The binder covers a largely helical face of an amidohydrolase from an unclassified Rhodanobacter, where exposed aromatic and aliphatic side chains lie among acidic ones. It is a 123-residue nanobody, meeting this surface with all three CDRs and part of its framework.

Target sequence, possibly a single domain of the protein: MFATREELQRRLIKLEANMPWLVKEYPDKAHFYPEFSSYADEITGKASPEDVEWATSELSRILIKFGVVDDFAP

Starting nanobody: QVQLVESGGGLVQAGGSLRLSCAASGATVSDYVWTWFRQAPGKEREFVAAVISKLGFTTYLPSVKGRFTISRDNAKNTVYLQMSSLKPEDTAVYYCGGAERSSYPGRNRKIYWGQGTQVTVSS

The two are predicted to dock like this:
Amino acid sequence: MFATREELQRRLIKLEANMPWLVKEYPDKAHFYPEFSSYADEITGKASPEDVEWATSELSRILIKFGVVDDFAP
Amino acid sequence: QVQLVESGGGLVQAGGSLRLSCAASGATVSDYVWTWFRQAPGKEREFVAAVISKLGFTTYLPSVKGRFTISRDNAKNTVYLQMSSLKPEDTAVYYCGGAERSSYPGRNRKIYWGQGTQVTVSS
């Protein structure tokens, strides 16, 4: 059963709010990504086929915002 | 017991391509978060790519994005790193890493590492 886009958006907002703690707690990416994946699975794993691309784009945006991935170099 | 074995490294000219493999045993690929790291002599280990969700969400070091692709084959229990447009600065030992995903964070989450495979890119 797929979550609605509104539910996925709420989960993304919660993840984004928790990112400062996650980044501080797990500065090594080998430890960070397994912890992040718990949140990501509850988002992309519940997304409909129509929402998966948007949800993964949002996860990427969050990682870039908090400096985990520098996808937008100057 | 989880064991990871990398292969596919070698010497290649700049602009060339290589495909690294990480064969896993004792682990179900979809239950693990898979990463590739690299380490050049005298430098710290550097994150390269990860597959971080059950549906295959991937993320990359910016300098390799568009050139490298991480993927997995659940049937072969293998994770790949396809590298193209290789540059001398990509020269390093490449390590695959795996961590079991969990519903709850744990202080003692075990990270499994392979022994590494050398990639050398000549100018």
């Amino acid at each position: 059963m797929f979550a609605t886009r509104e539910e996925l958006q709420r989960r993304l907002i919660k993840l984004e709010a928790n990112m400062p703690w996650l980044v501080k707690e797990y500065p090594d990416k080998a430890h960070f990504y397994p912890e992040f994946s718990s949140y990501a699975d509850e988002i992309t794993g519940k997304a409909s086929p129509e929402d998966v691309e948007w949800a993964t784009s949002e996860l990427s945006r969050i990682l870039i915002k908090f400096g985990v991935v520098d996808d937008f170099a100057p | 017991q989880v064991q990871l074995v990398e292969s596919g490294g070698g010497l290649v000219q700049a602009g060339g391509s290589l495909r690294l493999s990480c064969a896993a045993s004792g682990a179900t690929v979809s239950d693990y978060v898979w990463t590739w790291f690299r380490q050049a002599p005298g430098k710290e280990r550097e994150f390269v790519a990860a597959v971080i969700s059950k549906l295959g969400f991937t993320t990359y070091l910016p300098s390799v994005k568009g050139r490298f692709t991480i993927s997995r084959d659940n049937a072969k229990n293998t994770v790949y790193l396809q590298m193209s447009s290789l540059k001398p600065e990509d020269t390093a030992v490449y390590y695959c890493g795996g961590a079991e995903r969990s519903s709850y964070p744990g202080r003692n989450r075990k990270i499994y590492w392979g022994q590494g495979t050398q990639v050398t890119v000549s100018s």

Numbering runs sequentially along each chain rather than by an antibody scheme. All structures and changes in binding here are computed, not measured. Each mutant is made from the incumbent, the best design so far, and compared with it.

## Mutant 1

In T59->N + P105->D, the CDR2 threonine starts against target Y33 and V69, while the CDR3 proline only grazes target Y26 and E35. The variant is predicted to bind worse, and the model cannot place it reliably. Asparagine may suit that hydrophobic patch poorly, or aspartate may be unwelcome near E35. The starting design stays.

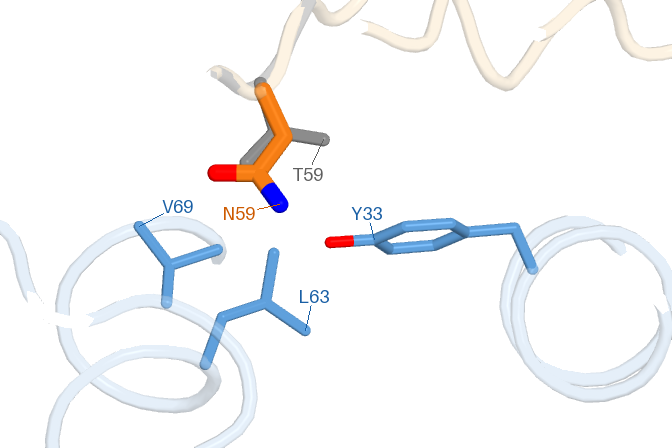
T59->N laid onto the earlier pose beside target Y33, L63 and V69, with the old side chain gray, the new one orange and target residues blue. The close-ups each come from a single predicted structure, whose polar contacts are dashed; the text counts only contacts that most of the models share.

## Mutant 2

K54->V + F57->L + R101->F spans two loops. In CDR2, K54 makes a backbone hydrogen bond to target D41, and F57 lies on target T56, L59, S60 and L63. In CDR3, R101 hydrogen-bonds to target S37 and forms a salt bridge with D41.

Predicted affinity improves, and all three mutations are carried forward. The pose shifts: V54 covers target S37, A40 and D41, F101 covers P34, S37 and D41, and L57 moves to F72. Binder L55 gains target L59, though contacts with target F36, S38 and D70 go. Nonpolar cover of this helix seems to outweigh the lost salt bridge, but no single mutation can take the credit.

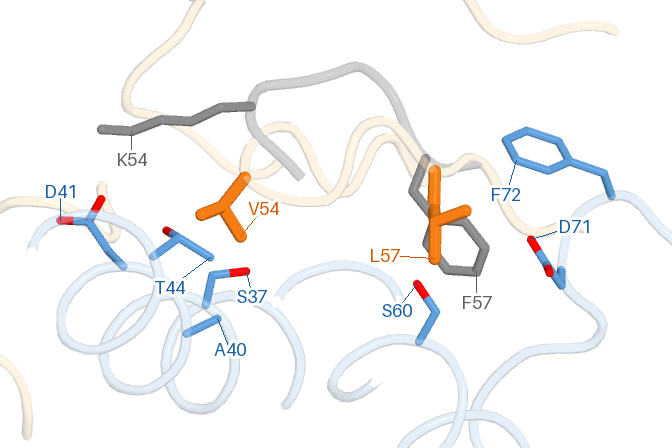
F57->L and K54->V, with the old binder laid onto the new pose, near target S37, A40, D41 and F72.

## Mutant 3

L55->G removes a CDR2 side chain resting on target L59 and L63. Computed affinity decreases relative to the incumbent. Glycine only brushes target T44, and binder V54 and F101 lose contacts too, despite a new backbone hydrogen bond from I52 to target S37. The leucine probably anchors the loop on a hydrophobic patch.

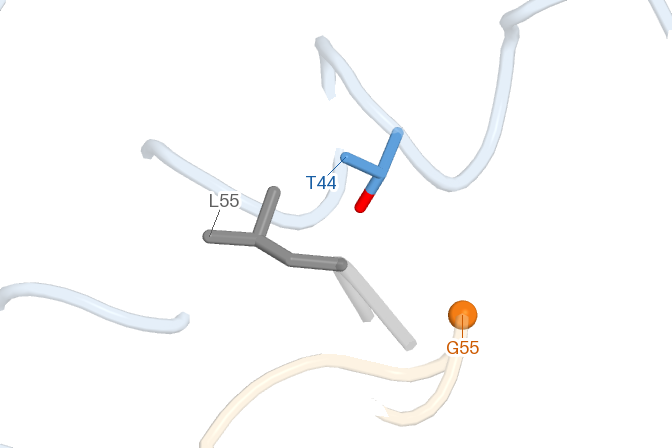
L55->G near target T44, with the old binder laid onto the new pose.

## Mutant 4

S103->F replaces a CDR3 serine in marginal contact with target S38. This variant is expected to bind far worse, and no dependable pose emerges. So slight a contact does not explain the loss; perhaps the ring disturbs the loop's shape.

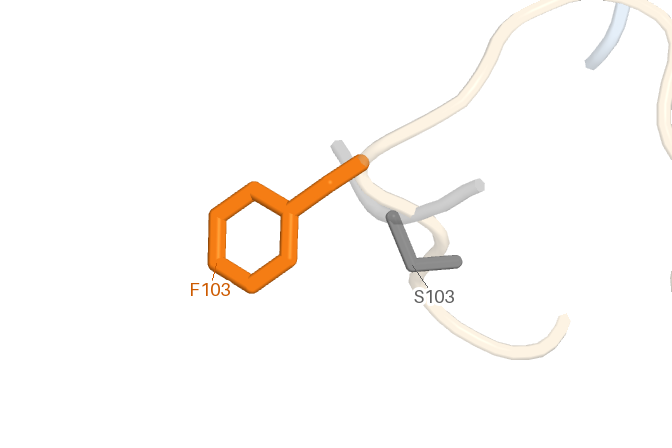
S103->F laid onto the earlier pose, with no target residue close enough to draw.

## Mutant 5

V33->Y + G56->E + P105->T touches every CDR. Binder V33 sits against target Y33 and P34, G56 has no consistent partner, and P105 skims target E35 and S38. Predicted affinity is greatly diminished, and the placement is uncertain. Tyrosine may crowd the valine's site, though the other mutations could contribute.

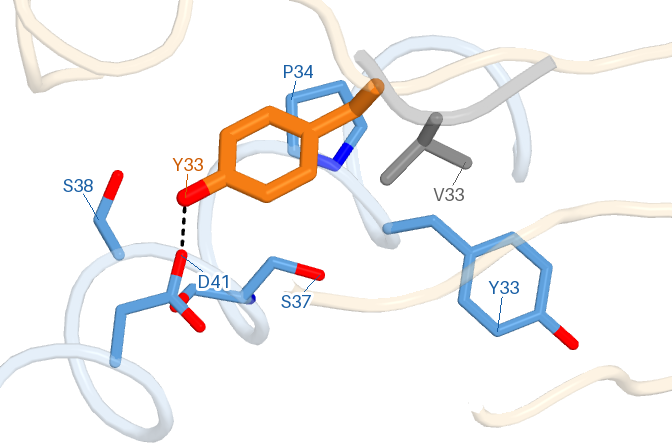
Binder V33->Y among target Y33, P34, S37, S38 and D41.

## Mutant 6

In T59->N + G106->W, the threonine contacts target Y33 and V69, and the CDR3 glycine's backbone hydrogen-bonds to target E35. Modelled affinity falls sharply, with no trustworthy pose. Asparagine at 59 has now appeared in two losses, neither time alone, and tryptophan may also strain a turn that needs glycine.

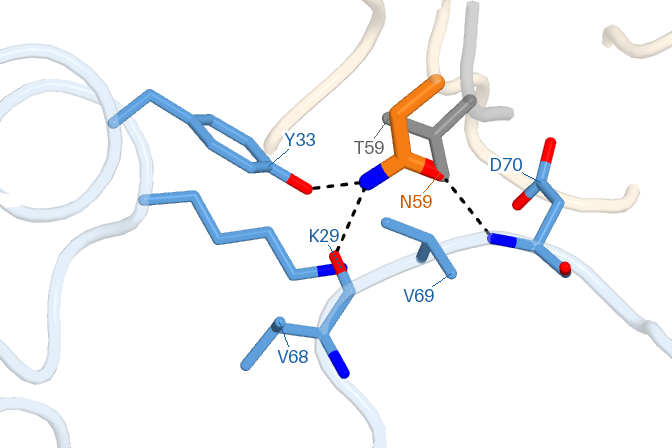
T59->N beside target K29, Y33, V69 and D70.

## Mutant 7

L55->F + S103->N exchanges the leucine on target L59 and L63 and the serine at the edge of target S38. The variant is predicted to bind worse than the incumbent. F55 makes only glancing contact with target T56, while N103 stays as peripheral as the serine. Together with the glycine result, this suggests that the patch wants leucine's size and shape.

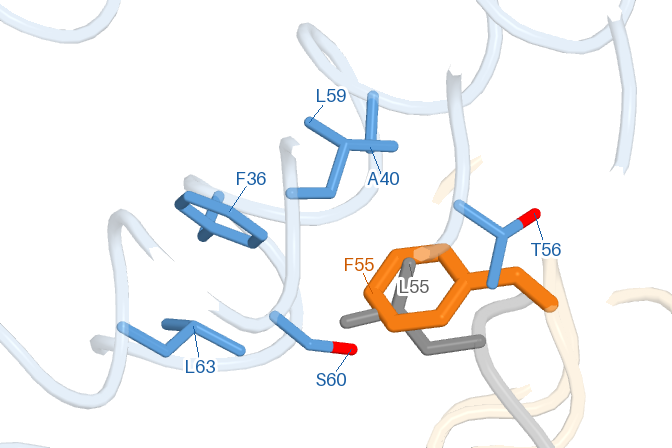
L55->F with target F36, T56, L59 and L63.

## Mutant 8

T58->W + A99->Y enlarges a CDR2 residue that grazes target F72 and a CDR3 residue lying against target P34. Predicted affinity drops far below the incumbent's, and the binder has no convincing placement. There may be no room for tyrosine where alanine already reaches P34, but the tryptophan could equally be responsible.

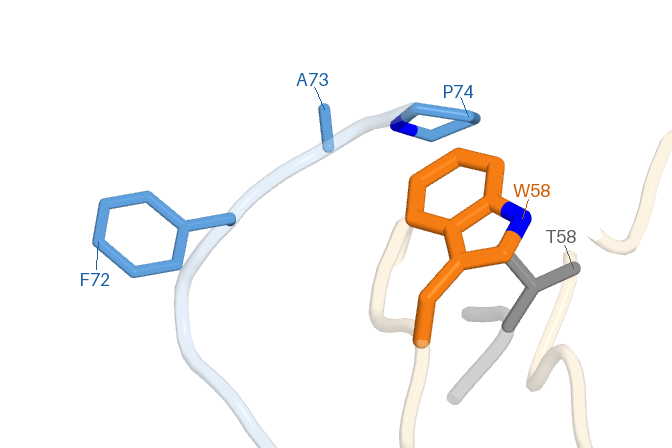
T58->W near target F72, A73 and P74.

## Mutant 9

Before L57->E + F101->V, the leucine contacts target F72 and the phenylalanine spans target P34, S37 and D41. Computed affinity decreases steeply, and the pose is unresolved. Plausibly glutamate puts charge against a nonpolar surface while valine covers too little of the helix.

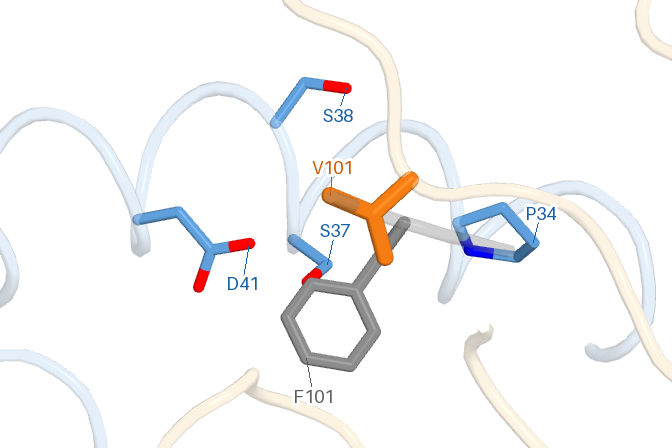
F101->V facing target P34, S37, S38 and D41.

## Mutant 10

R109->G removes a CDR3 arginine that leans on target P34 and forms a salt bridge with E35. The variant is predicted to bind far worse and cannot be positioned with confidence. This lone mutation shows that the arginine matters to the model, likely through both charge and packing, although glycine may also loosen the loop.

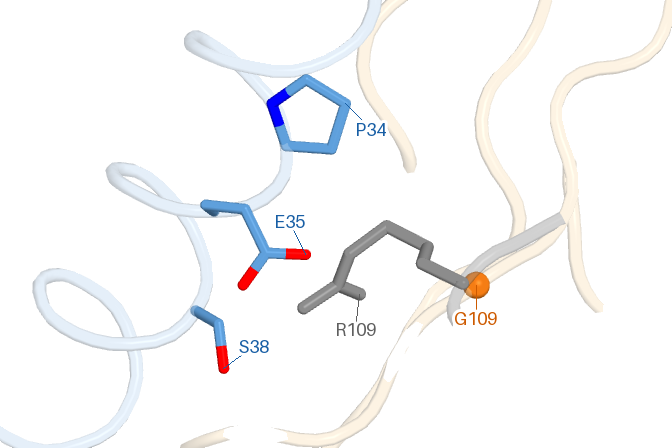
R109->G laid onto the earlier pose, near target P34, E35 and S38.

## Mutant 11

V33->T + I52->T + L57->Y alters three aliphatic residues: V33 on target Y33 and P34, I52 on target Y33, and L57 on target F72. Expected affinity is much reduced, with no reliable binding mode. Hydroxyls around the target's Y33 ring may be costly to bury, though the new tyrosine cannot be cleared.

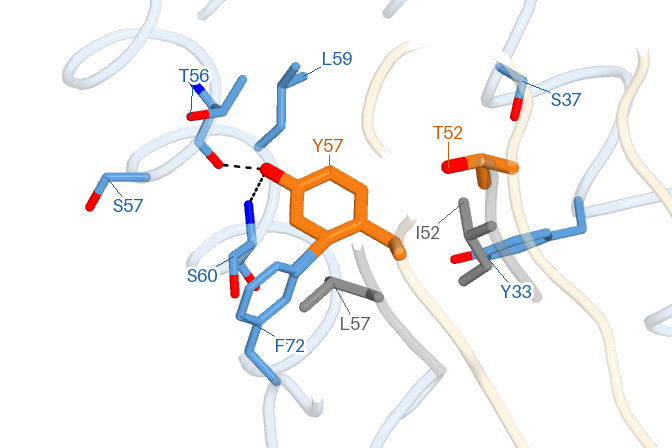
L57->Y and I52->T near target Y33, S37, S60 and F72.

## Mutant 12

I52->L swaps the CDR2 residue against target Y33 for its isomer. Predicted affinity increases, and this becomes the incumbent. L52 keeps the same partner, and binder F101 loses target P34, so the contacts do not explain the gain. Moving the branch outward may simply fit the ring better.

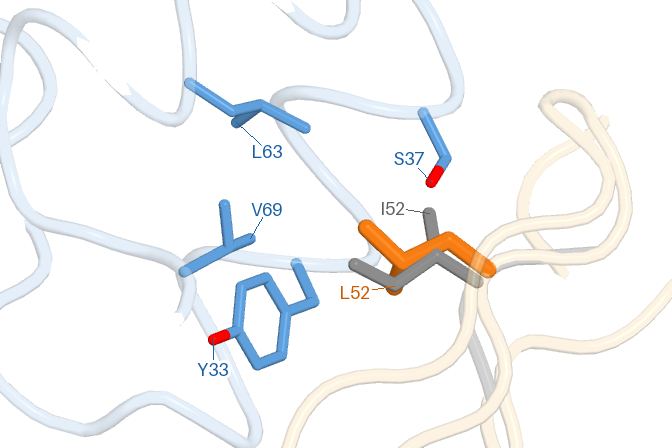
I52->L with target Y33, S37, L63 and V69.

## Mutant 13

In T59->Y + S102->Q + G106->K, the threonine contacts target Y33 and V69 and now hydrogen-bonds to the D70 backbone. S102 brushes target D41, and the G106 backbone bonds to target E35.

The variant is expected to bind far worse. Y59 adds target L63 but loses its hydrogen bond, Q102 finds no lasting partner, and K106 only skims E35. Binder V54 and L55 also slip from target S37, A40 and L59. The new contacts, including some to target T44 and T56, apparently cannot replace those lost.

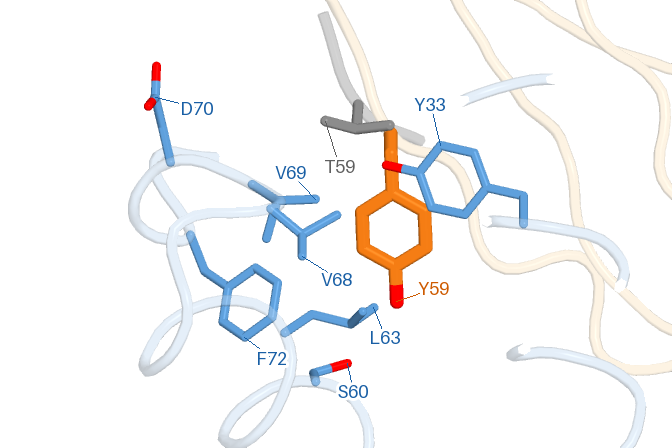
T59->Y among target Y33, L63, V69 and D70.

## Mutant 14

V33->E + F101->L + S103->V changes the valine on target Y33 and P34, the phenylalanine on target S37 and D41, and a serine that, like F101, makes a backbone hydrogen bond to target S38.

Modelled affinity is greatly diminished. E33 hydrogen-bonds to target S37 and keeps P34 but leaves the target's Y33, L101 hardly reaches the helix, and V103 retains its bond. The likely costs are reduced nonpolar cover and added negative charge on an acidic face.

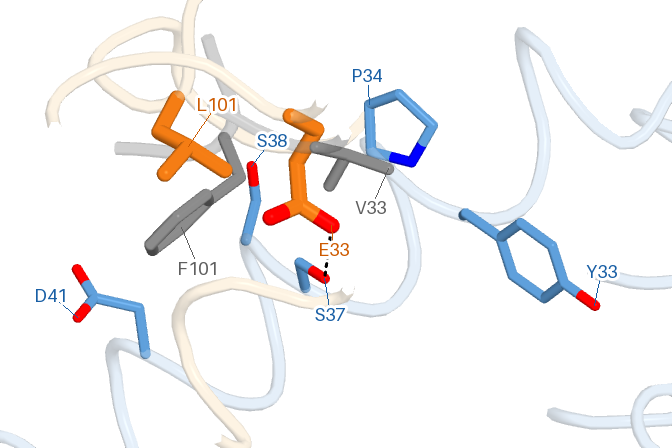
V33->E and F101->L against target Y33, P34, S37, S38 and D41.

## Mutant 15

S102->K + P105->V replaces a CDR3 serine just within reach of target D41 and a proline now lying on target S38 and Y39. Computed affinity rises, and both mutations are kept. K102 lies along D41 and forms a salt bridge with it, whereas V105 has no stable partner and binder G106 loses its bond to target E35. The salt bridge is the likelier cause, though it is not tested alone.

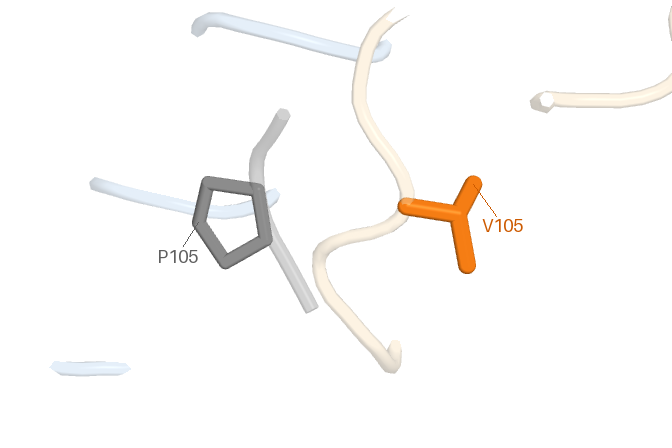
P105->V, with the old binder laid onto the new pose and no target residue close enough to draw.

## Mutant 16

T59->F changes only the threonine that meets target Y33, V69 and the D70 backbone. The variant is expected to bind far worse. Phenylalanine keeps both nonpolar partners but cannot make the hydrogen bond, and binder R109 loses one to target S38. With the asparagine and tyrosine results, this suggests a site fitted to threonine's compact shape and closely held hydroxyl.

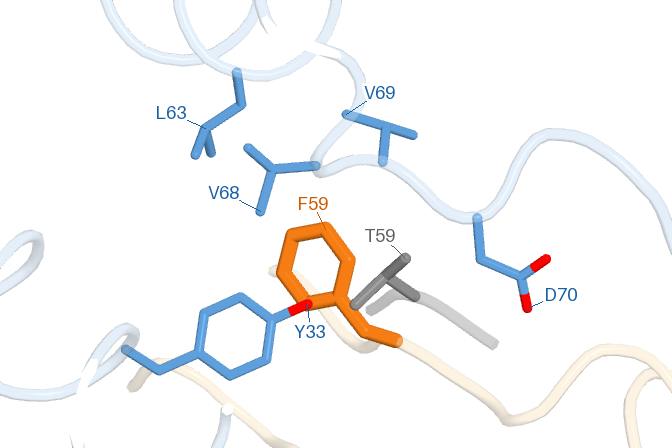
T59->F beside target Y33, L63, V69 and D70.

## Mutant 17

G56->A + Y104->W involves a CDR2 glycine grazing target P74 and a CDR3 tyrosine on target S38. Predicted affinity is about the same, so the incumbent stays. W104 extends to target Y39, while A56 has no persistent contact. Both substitutions seem tolerated, unless their effects cancel.

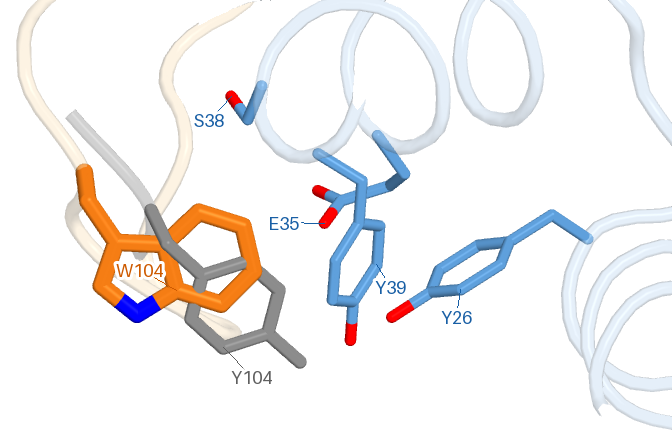
Y104->W near target Y26, E35, S38 and Y39.

## Mutant 18

V54->K + N108->D restores the original lysine where valine covers target S37, A40 and D41, and changes a CDR3 asparagine with no regular partner. Modelled affinity decreases greatly. K54 only brushes D41, and D108 stays unengaged. Binder L55 loses target T56 and L59, and R109 its bond to S38, although F101 regains P34. This supports valine at 54, but the extra acid may share the blame.

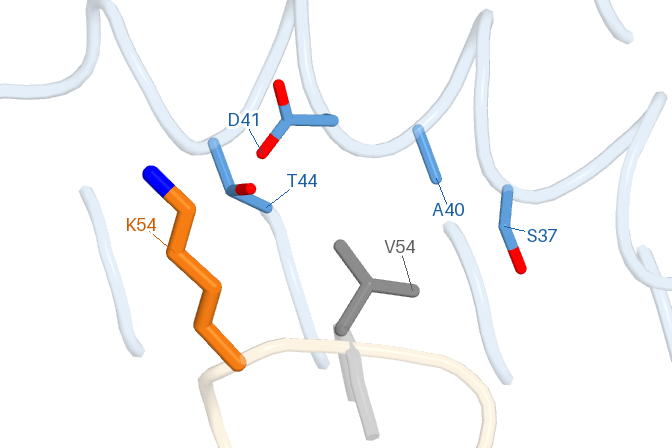
V54->K facing target S37, A40, D41 and T44.

## What this surface wants

The best design is mutant 15, carrying I52->L + K54->V + F57->L + R101->F + S102->K + P105->V. Its interface is modelled with confidence, and it is predicted to bind far better than the start.

Final nanobody: QVQLVESGGGLVQAGGSLRLSCAASGATVSDYVWTWFRQAPGKEREFVAAVLSVLGLTTYLPSVKGRFTISRDNAKNTVYLQMSSLKPEDTAVYYCGGAEFKSYVGRNRKIYWGQGTQVTVSS

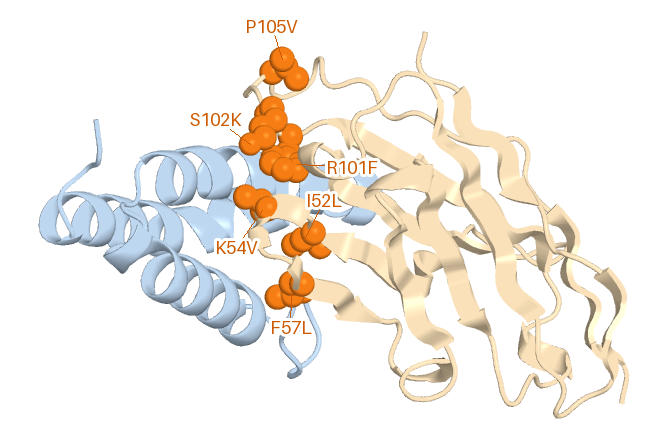
The whole final complex, with the target pale blue, the binder pale orange and side chains that differ from the start as orange spheres.

The predictions favor compact nonpolar side chains around target Y33 and P34, supplied by binder V33, A50, L52 and A99. Framework F37, F47 and W113, never varied, extend that cover over target K29 and A30. Further along, the predictions favor valine at binder 54 and phenylalanine at 101 over target S37 to D41, leucine at 55 on target T56 and L59, and leucine at 57 on target S60 and V69. Binder 59 does best as threonine, combining nonpolar contact with a hydrogen bond to the target's D70 backbone.

Positive charge is favored where it reaches a carboxylate, as binder R109 does with target E35 and K102 with D41; simply placing lysine nearby, as at 54 or 106, appears insufficient. The clearest things to avoid are stripping L55 or R109 to glycine and putting phenylalanine at 59 or 103. Every mutant with an added acidic residue is also predicted to bind worse, though always alongside other mutations, so the predictions tentatively favor keeping further negative charge off this face.